Researcher: The target is a YceI-like lipid/polyisoprenoid-binding protein from Streptomycetaceae, and the site consists of loops and a short stretch of helix.

Target sequence: MPLAAGEYEIGPETGRLLVRTFRQGVAARVGHDLLIEAARWEGQVVVSADSATPPTVSVTVDLGALKVLEGTGGVKPLSNGDLRQIHQTMRKMLRTDRHPHAAFTSTAVEIHDDTATVEGDLTLAGRTHPQRLEIQQRDEATLAGTTSVVQSRWGIKPYSGFLGALKLRDAVDIEFTVSLPAR

Starting minibinder, 63 residues: DAERRRRGDFTPEEREEKRVGIRILREHIADAEELLRENPGQAAKYRRIIRELKRALAAVENA

Predicted structure:
Amino acid sequence: MPLAAGEYEIGPETGRLLVRTFRQGVAARVGHDLLIEAARWEGQVVVSADSATPPTVSVTVDLGALKVLEGTGGVKPLSNGDLRQIHQTMRKMLRTDRHPHAAFTSTAVEIHDDTATVEGDLTLAGRTHPQRLEIQQRDEATLAGTTSVVQSRWGIKPYSGFLGALKLRDAVDIEFTVSLPAR
Amino acid sequence: DAERRRRGDFTPEEREEKRVGIRILREHIADAEELLRENPGQAAKYRRIIRELKRALAAVENA
């Protein structure tokens, strides 16, 4: 995955950052699986001219700007009222009033042909833990990546309602793409 | 908390969650029954949904 040396700014203008949540439980039919987008985020990729120096990655995400794009399943499609309630619940569970941003800072990058692994420290809801990203080069200018975030590791109790009959899977799936300009 | 609830020890918050949950599940059942009536060509789908919701309602009522 060869990238020209330089500093690359990334964000919603040239990429997407998506979160998938999954309902569980005997009452799962009441809920929906969600696709959520981070509408505001920014990051930097630094590629050293020295080939012995690995690239670095840092990303900051505004958790107050998470927006539900769609929900699937359930009895009926999500209404605007449902969406407002979901957005309020997300802000409460993530404690965005005290912890408005998630931050990732790489600690190691290993590149193998058209794939890479990025290890780093993820700060979320006031806690910092290691997190690993899996990266694949999609074409000459586009990188795609995935990771799975286990909410409870950051002290975030996964949503549970109806006395536990409806809950979310602890691990949420993160998918992202970034386009890095050739210049 | 699950062990305490099995013994019948509910907090006020848990009692409210139970009451709200039962109401919402009954509303969803009513919605699914209306969809069954409106969509006879999809009856198997909506009957399955209604069964799932009724099982969920029973689970919450007995929690």
């Amino acid at each position: 995955m060869p990238l020209a040396a330089g500093e690359y700014e990334i964000g919603p203008e040239t990429g997407r950052l998506l979160v998938r949540t999954f309902r569980q439980g005997v009452a799962a039919r009441v809920g929906h699986d969600l696709l959520i987008e981070a509408a505001r985020w920014e990051g930097q990729v630094v590629v050293s001219a020295d080939s012995a120096t690995p690239p670095t990655v840092s990303v900051t995400v505004d958790l107050g700007a998470l927006k539900v794009l769609e929900g699937t399943g359930g009895v009926k499609p999500l209404s605007n009222g449902d969406l407002r309630q979901i957005h309020q619940t997300m802000r409460k569970m993530l404690r965005t009033d005290r912890h408005p941003h998630a931050a990732f800072t790489s600690t190691a990058v290993e590149i193998h042909d058209d794939t890479a692994t990025v290890e780093g420290d993820l700060t979320l809801a006031g806690r910092t833990h290691p997190q690993r990203l899996e990266i694949q080069q999609r074409d000459e200018a586009t990188l795609a990546g995935t990771t799975s975030v286990v909410q409870s590791r950051w002290g975030i109790k996964p949503y549970s309602g109806f006395l536990g009959a409806l809950k979310l899977r602890d691990a949420v799936d993160i998918e992202f793409t970034v386009s890095l300009p050739a210049r | 908390d699950a062990e305490r609830r099995r013994r019948g020890d509910f907090t006020p918050e848990e009692r409210e969650e139970k009451r709200v949950g039962i109401r919402i599940l009954r509303e969803h059942i009513a919605d699914a029954e209306e969809l069954l009536r409106e969509n006879p060509g999809q009856a198997a789908k909506y009957r399955r949904i209604i069964r799932e919701l009724k099982r969920a309602l029973a689970a919450v009522e007995n929690a």

Modeller: All the structures and binding outcomes here are predicted from modelled complexes, not measured.

Researcher: The first candidate mutates the binder with E17A, L35F and E52T. On helix 2, E17 touches target G161 and L163 and hydrogen-bonds to the backbone of target F162 and L163, while L35 grazes target V75 and K76. On helix 3, E52 forms a salt bridge with target R29. What happens?

Modeller: Predicted affinity decreases sharply, and no reliable complex emerges. Losing both glutamates' polar interactions may be responsible.

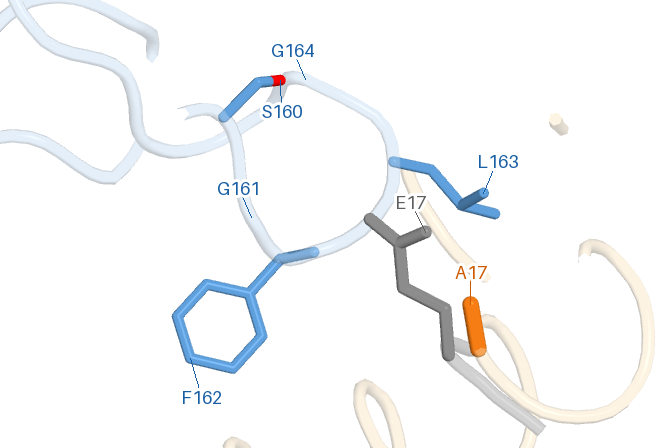
E17A beside target G161, F162 and L163, with the old side chain gray, the new one orange and target residues blue. Throughout, dashed lines are the polar contacts of just the one model drawn; a bond that most other predictions lack is treated as absent in the text.

Researcher: What about E17K at that backbone contact, with I49V on helix 3, where isoleucine rests against target R29?

Modeller: The pair is predicted to weaken binding greatly, leaving the binder's placement uncertain. Lysine cannot accept hydrogen bonds from backbone amides as glutamate can, a plausible cause.

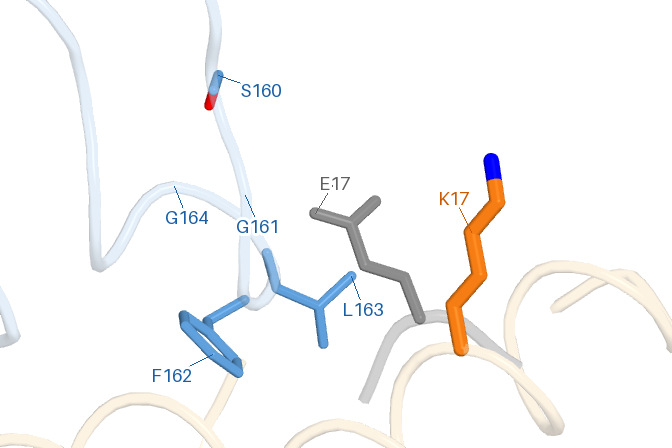
E17K near target G161, F162 and L163.

Researcher: And I24T, E52D and R55H? I24 on helix 2 contacts target F162, E52 pairs with target R29, and R55 on helix 3 brushes target V26.

Modeller: Predicted affinity decreases, with no dependable pose. Threonine offers less nonpolar surface, and aspartate may keep the charge but lack the reach.

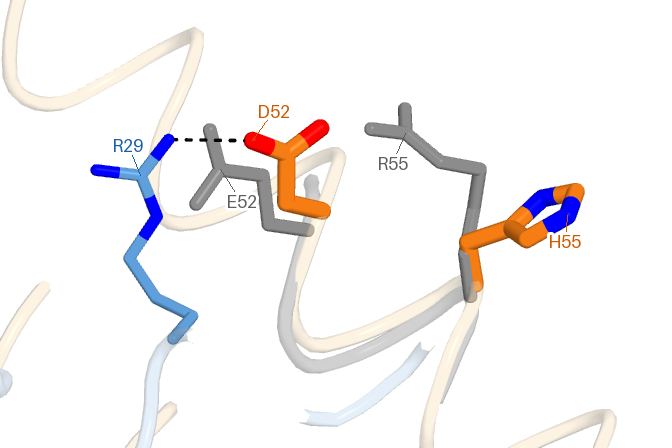
E52D and R55H with target R29.

Researcher: E14N and E17D shorten two helix 2 glutamates that lie against target L163. How does that fare?

Modeller: There is a large decrease in predicted affinity. The binding mode is unresolved, but perhaps charge alone is insufficient at binder position 17 and length matters too.

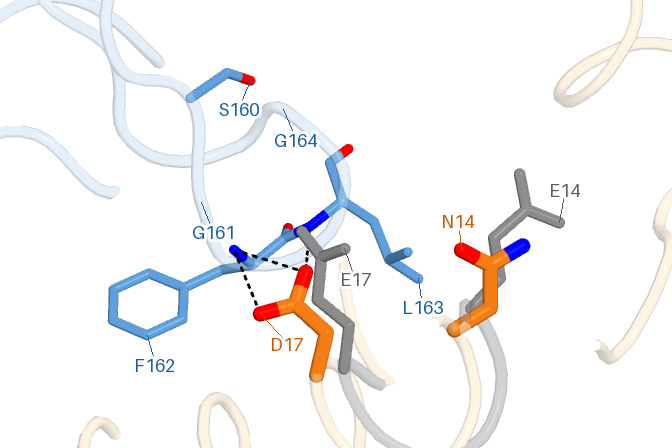
E17D and E14N by the target loop from S160 to G164.

Researcher: Take G21S and H28N on helix 2. G21 hardly reaches target F162, and H28 sits against target V30 and V75.

Modeller: This candidate is predicted to strengthen binding and replaces the start as the incumbent. S21 now packs against target F162 and N28 keeps both valine contacts, although binder E14 loses its packing on target L163. Serine may fill a small gap, but either mutation could be responsible.

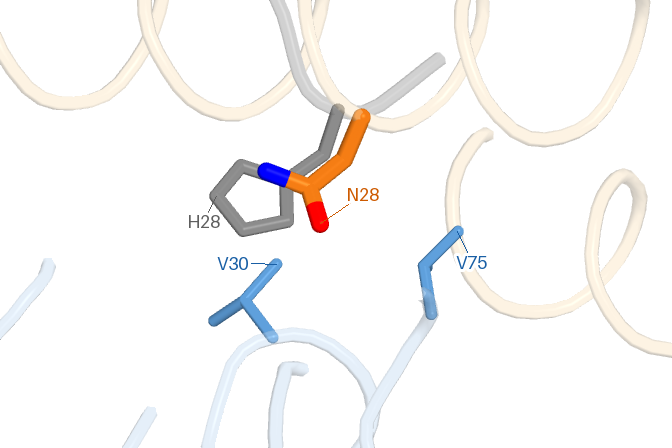
H28N with target V30 and V75.

Researcher: On that incumbent, what do E17V and I49M do? E17 still bonds to the target backbone, and I49 contacts target R29.

Modeller: They are predicted to weaken binding. V17 touches target L163 and M49 touches target R29, so the missing hydrogen bonds are the likelier explanation.

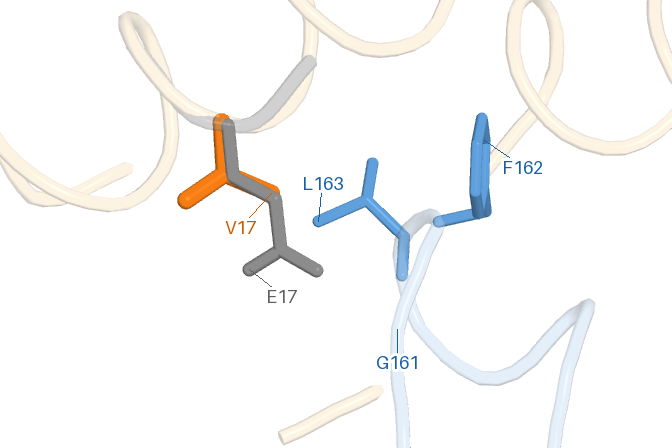
E17V alongside target G161, F162 and L163.

Researcher: Consider E52W and A56M on helix 3. E52 packs and pairs with target R29, while A56 meets target A27.

Modeller: Predicted affinity decreases steeply, and the binder has no convincing placement. Tryptophan cannot make the salt bridge, and two larger side chains may crowd this edge.

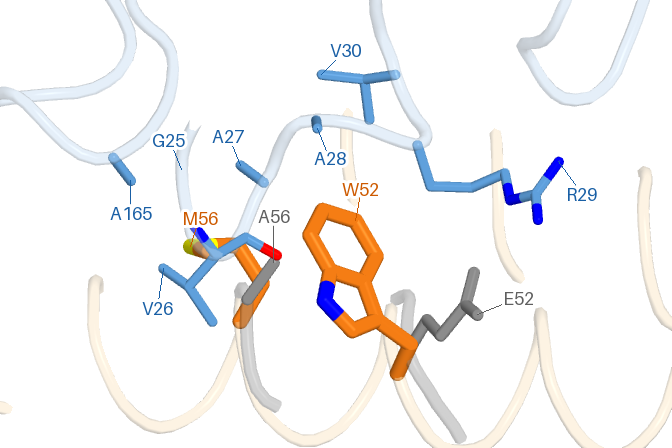
E52W and A56M overlaid on the earlier pose, near target V26, A27 and R29.

Researcher: What of E17G, L25E and A56P? E17 holds the target backbone, L25 on helix 2 lies against target V30 and F162, and A56 touches target A27.

Modeller: Together they are predicted to weaken binding severely. No trustworthy pose results. Any could contribute: glycine drops the hydrogen bonds, glutamate puts charge in a nonpolar patch, and proline disrupts helices.

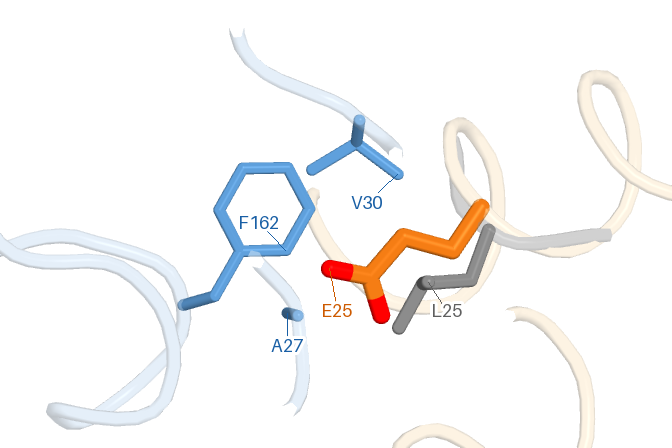
L25E laid onto the earlier pose, with target A27, V30 and F162.

Researcher: How about E14D, E33R and A56G? E14 now only skims target L163, E33 on helix 2 has no consistent target contact, and A56 rests on target A27.

Modeller: Predicted affinity increases, making this the incumbent. D14 still skims target L163, R33 finds no steady partner, and G56 only grazes target V26 and A27. These contacts don't explain the gain.

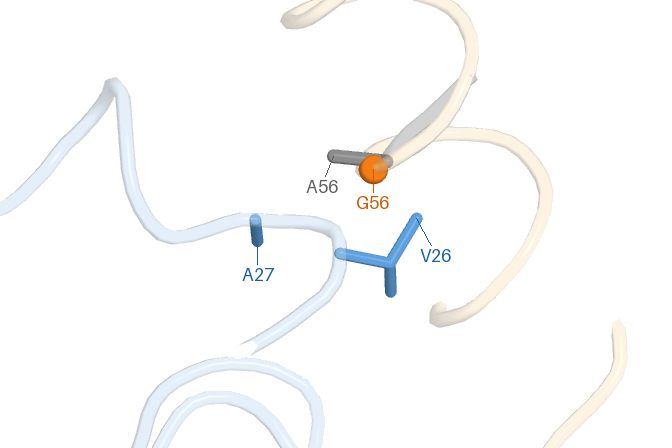
A56G next to target V26 and A27.

Researcher: And S21A with R26P? S21 contacts target F162, while R26, also on helix 2, has no lasting contact.

Modeller: Predicted affinity decreases markedly. A21 still meets target F162, and binder D14 and E17 gain packing on target L163 and G161, respectively. However, E17 loses its hydrogen bond to target F162, and binder N28 leaves target V30. A mid-helix proline probably distorts the binding face.

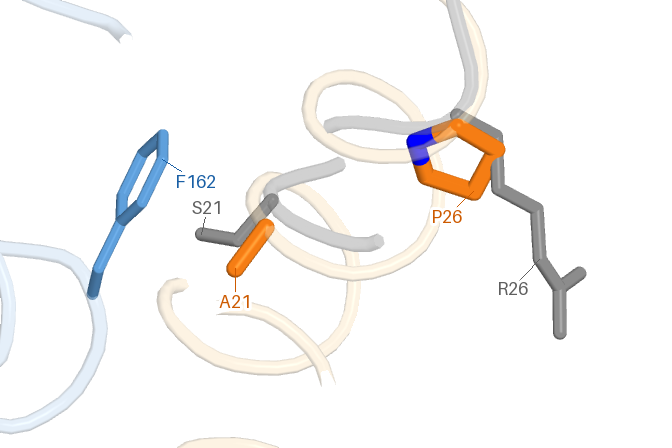
S21A and R26P with target F162.

Researcher: What follows from D1E, D31N and R55V? The terminal D1 has no steady partner, D31 on helix 2 packs and forms a salt bridge with target K76, and R55 brushes target V26.

Modeller: The combination is predicted to weaken binding. E1 gains a salt bridge to target K157, N31 keeps only the packing, and V55 remains marginal. The pose shifts, and binder R5 on helix 1 loses a hydrogen bond to the target L163 backbone. The new charge pair apparently fails to offset the losses.

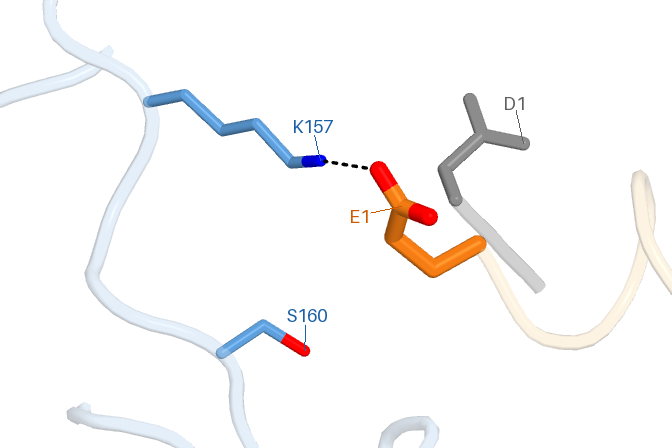
D1E near target K157 and S160.

Researcher: D9N and F10W lie in a binder loop. D9 makes no regular target contact, and F10 just reaches target L163. What is the effect?

Modeller: Predicted affinity increases, and both mutations join the incumbent. W10 packs against target L163, while N9 remains unengaged. The larger ring is a likely contributor, though its effect isn't isolated.

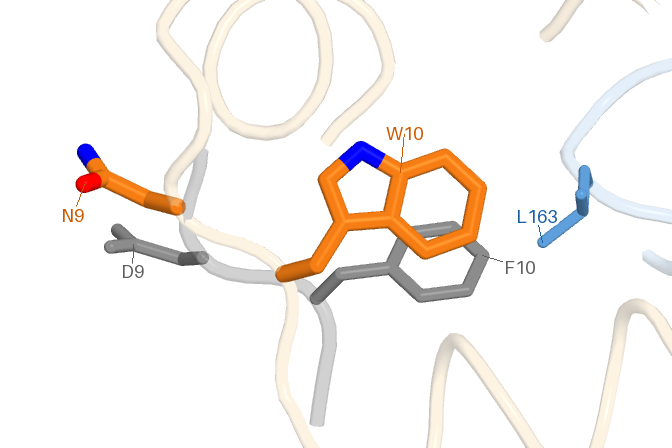
F10W and D9N with target L163.

Researcher: Consider D1H, E17P and A32V. In this incumbent D1 pairs with target K157, E17 keeps its backbone bonds, and A32 on helix 2 grazes target V75.

Modeller: These are predicted to weaken binding substantially. V32 packs against target V75, but the pose moves, the salt bridge and E17's bonds vanish, and binder R5 and W10 lose hold of target L163. Proline plausibly unsettles that whole cluster.

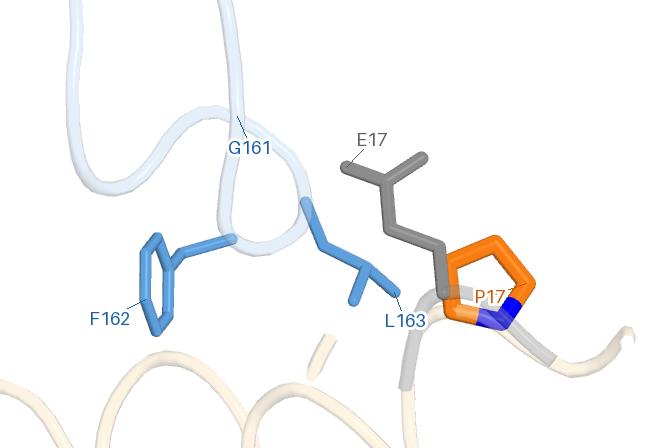
E17P facing target G161, F162 and L163.

Researcher: What about I24V and L53F? I24 touches target F162, and L53 on helix 3 contacts target R29 and V75.

Modeller: Predicted affinity decreases. Both positions keep their partners and F53 adds target V30, but binder L25 loses that valine and binder N28 loses both of its valines. The ring may displace its neighbours.

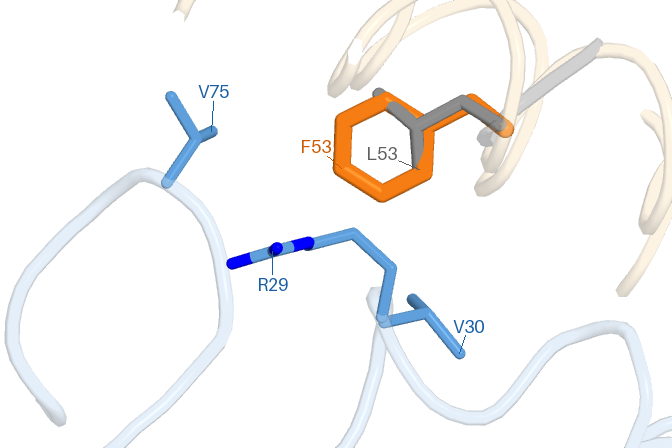
L53F among target R29, V30 and V75.

Researcher: And E17Y with A59G? E17 bonds to the target F162 and L163 backbone, while A59 on helix 3 scarcely meets target V26.

Modeller: This candidate is predicted to weaken binding greatly and has no well-defined pose. Replacing the carboxylate with a bulky ring is the likelier cause.

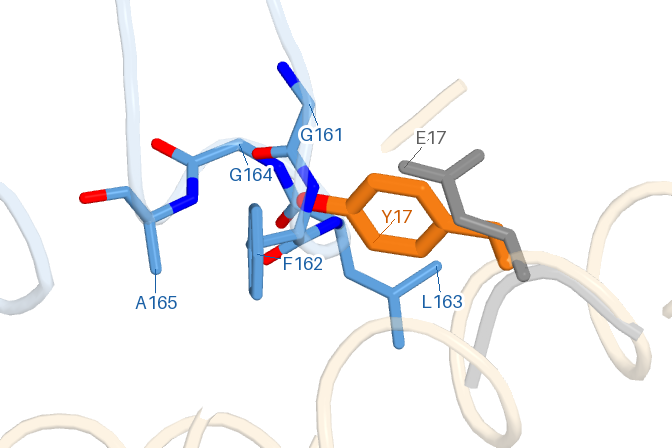
E17Y superimposed on the earlier pose, by target G161 through A165.

Researcher: Which design comes out best?

Modeller: The incumbent carrying D9N, F10W, E14D, G21S, H28N, E33R and A56G. Its predicted affinity is far higher than the start's, and its interface is modelled with confidence.

Final sequence: DAERRRRGNWTPEDREEKRVSIRILRENIADARELLRENPGQAAKYRRIIRELKRGLAAVENA

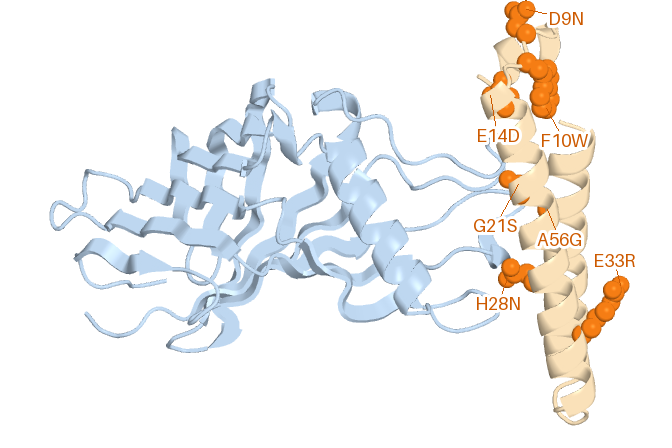
The final complex, with the target pale blue, the binder pale orange and side chains that differ from the start as orange spheres.

Researcher: What does this target want from a binder?

Modeller: The predictions favor enclosing target F162 with binder S21 and the nonpolar I24, L25 and V60, and target L163 with binder R5, W10, K18 and A63. They favor glutamate at binder position 17 to hydrogen-bond that loop's backbone. Every candidate replacing it loses predicted affinity, though each carries other mutations too.

Around target V30 and V75, they favor moderately sized side chains, namely binder L25, N28 and L53. Acidic binder D1, D31 and E52 complement target K157, K76 and R29, respectively. With the same caution about combined mutations, the predictions disfavor prolines in the binder's helices, charge at its position 25, extra bulk at 52, 53 and 56, and giving up the salt bridges at 31 and 52.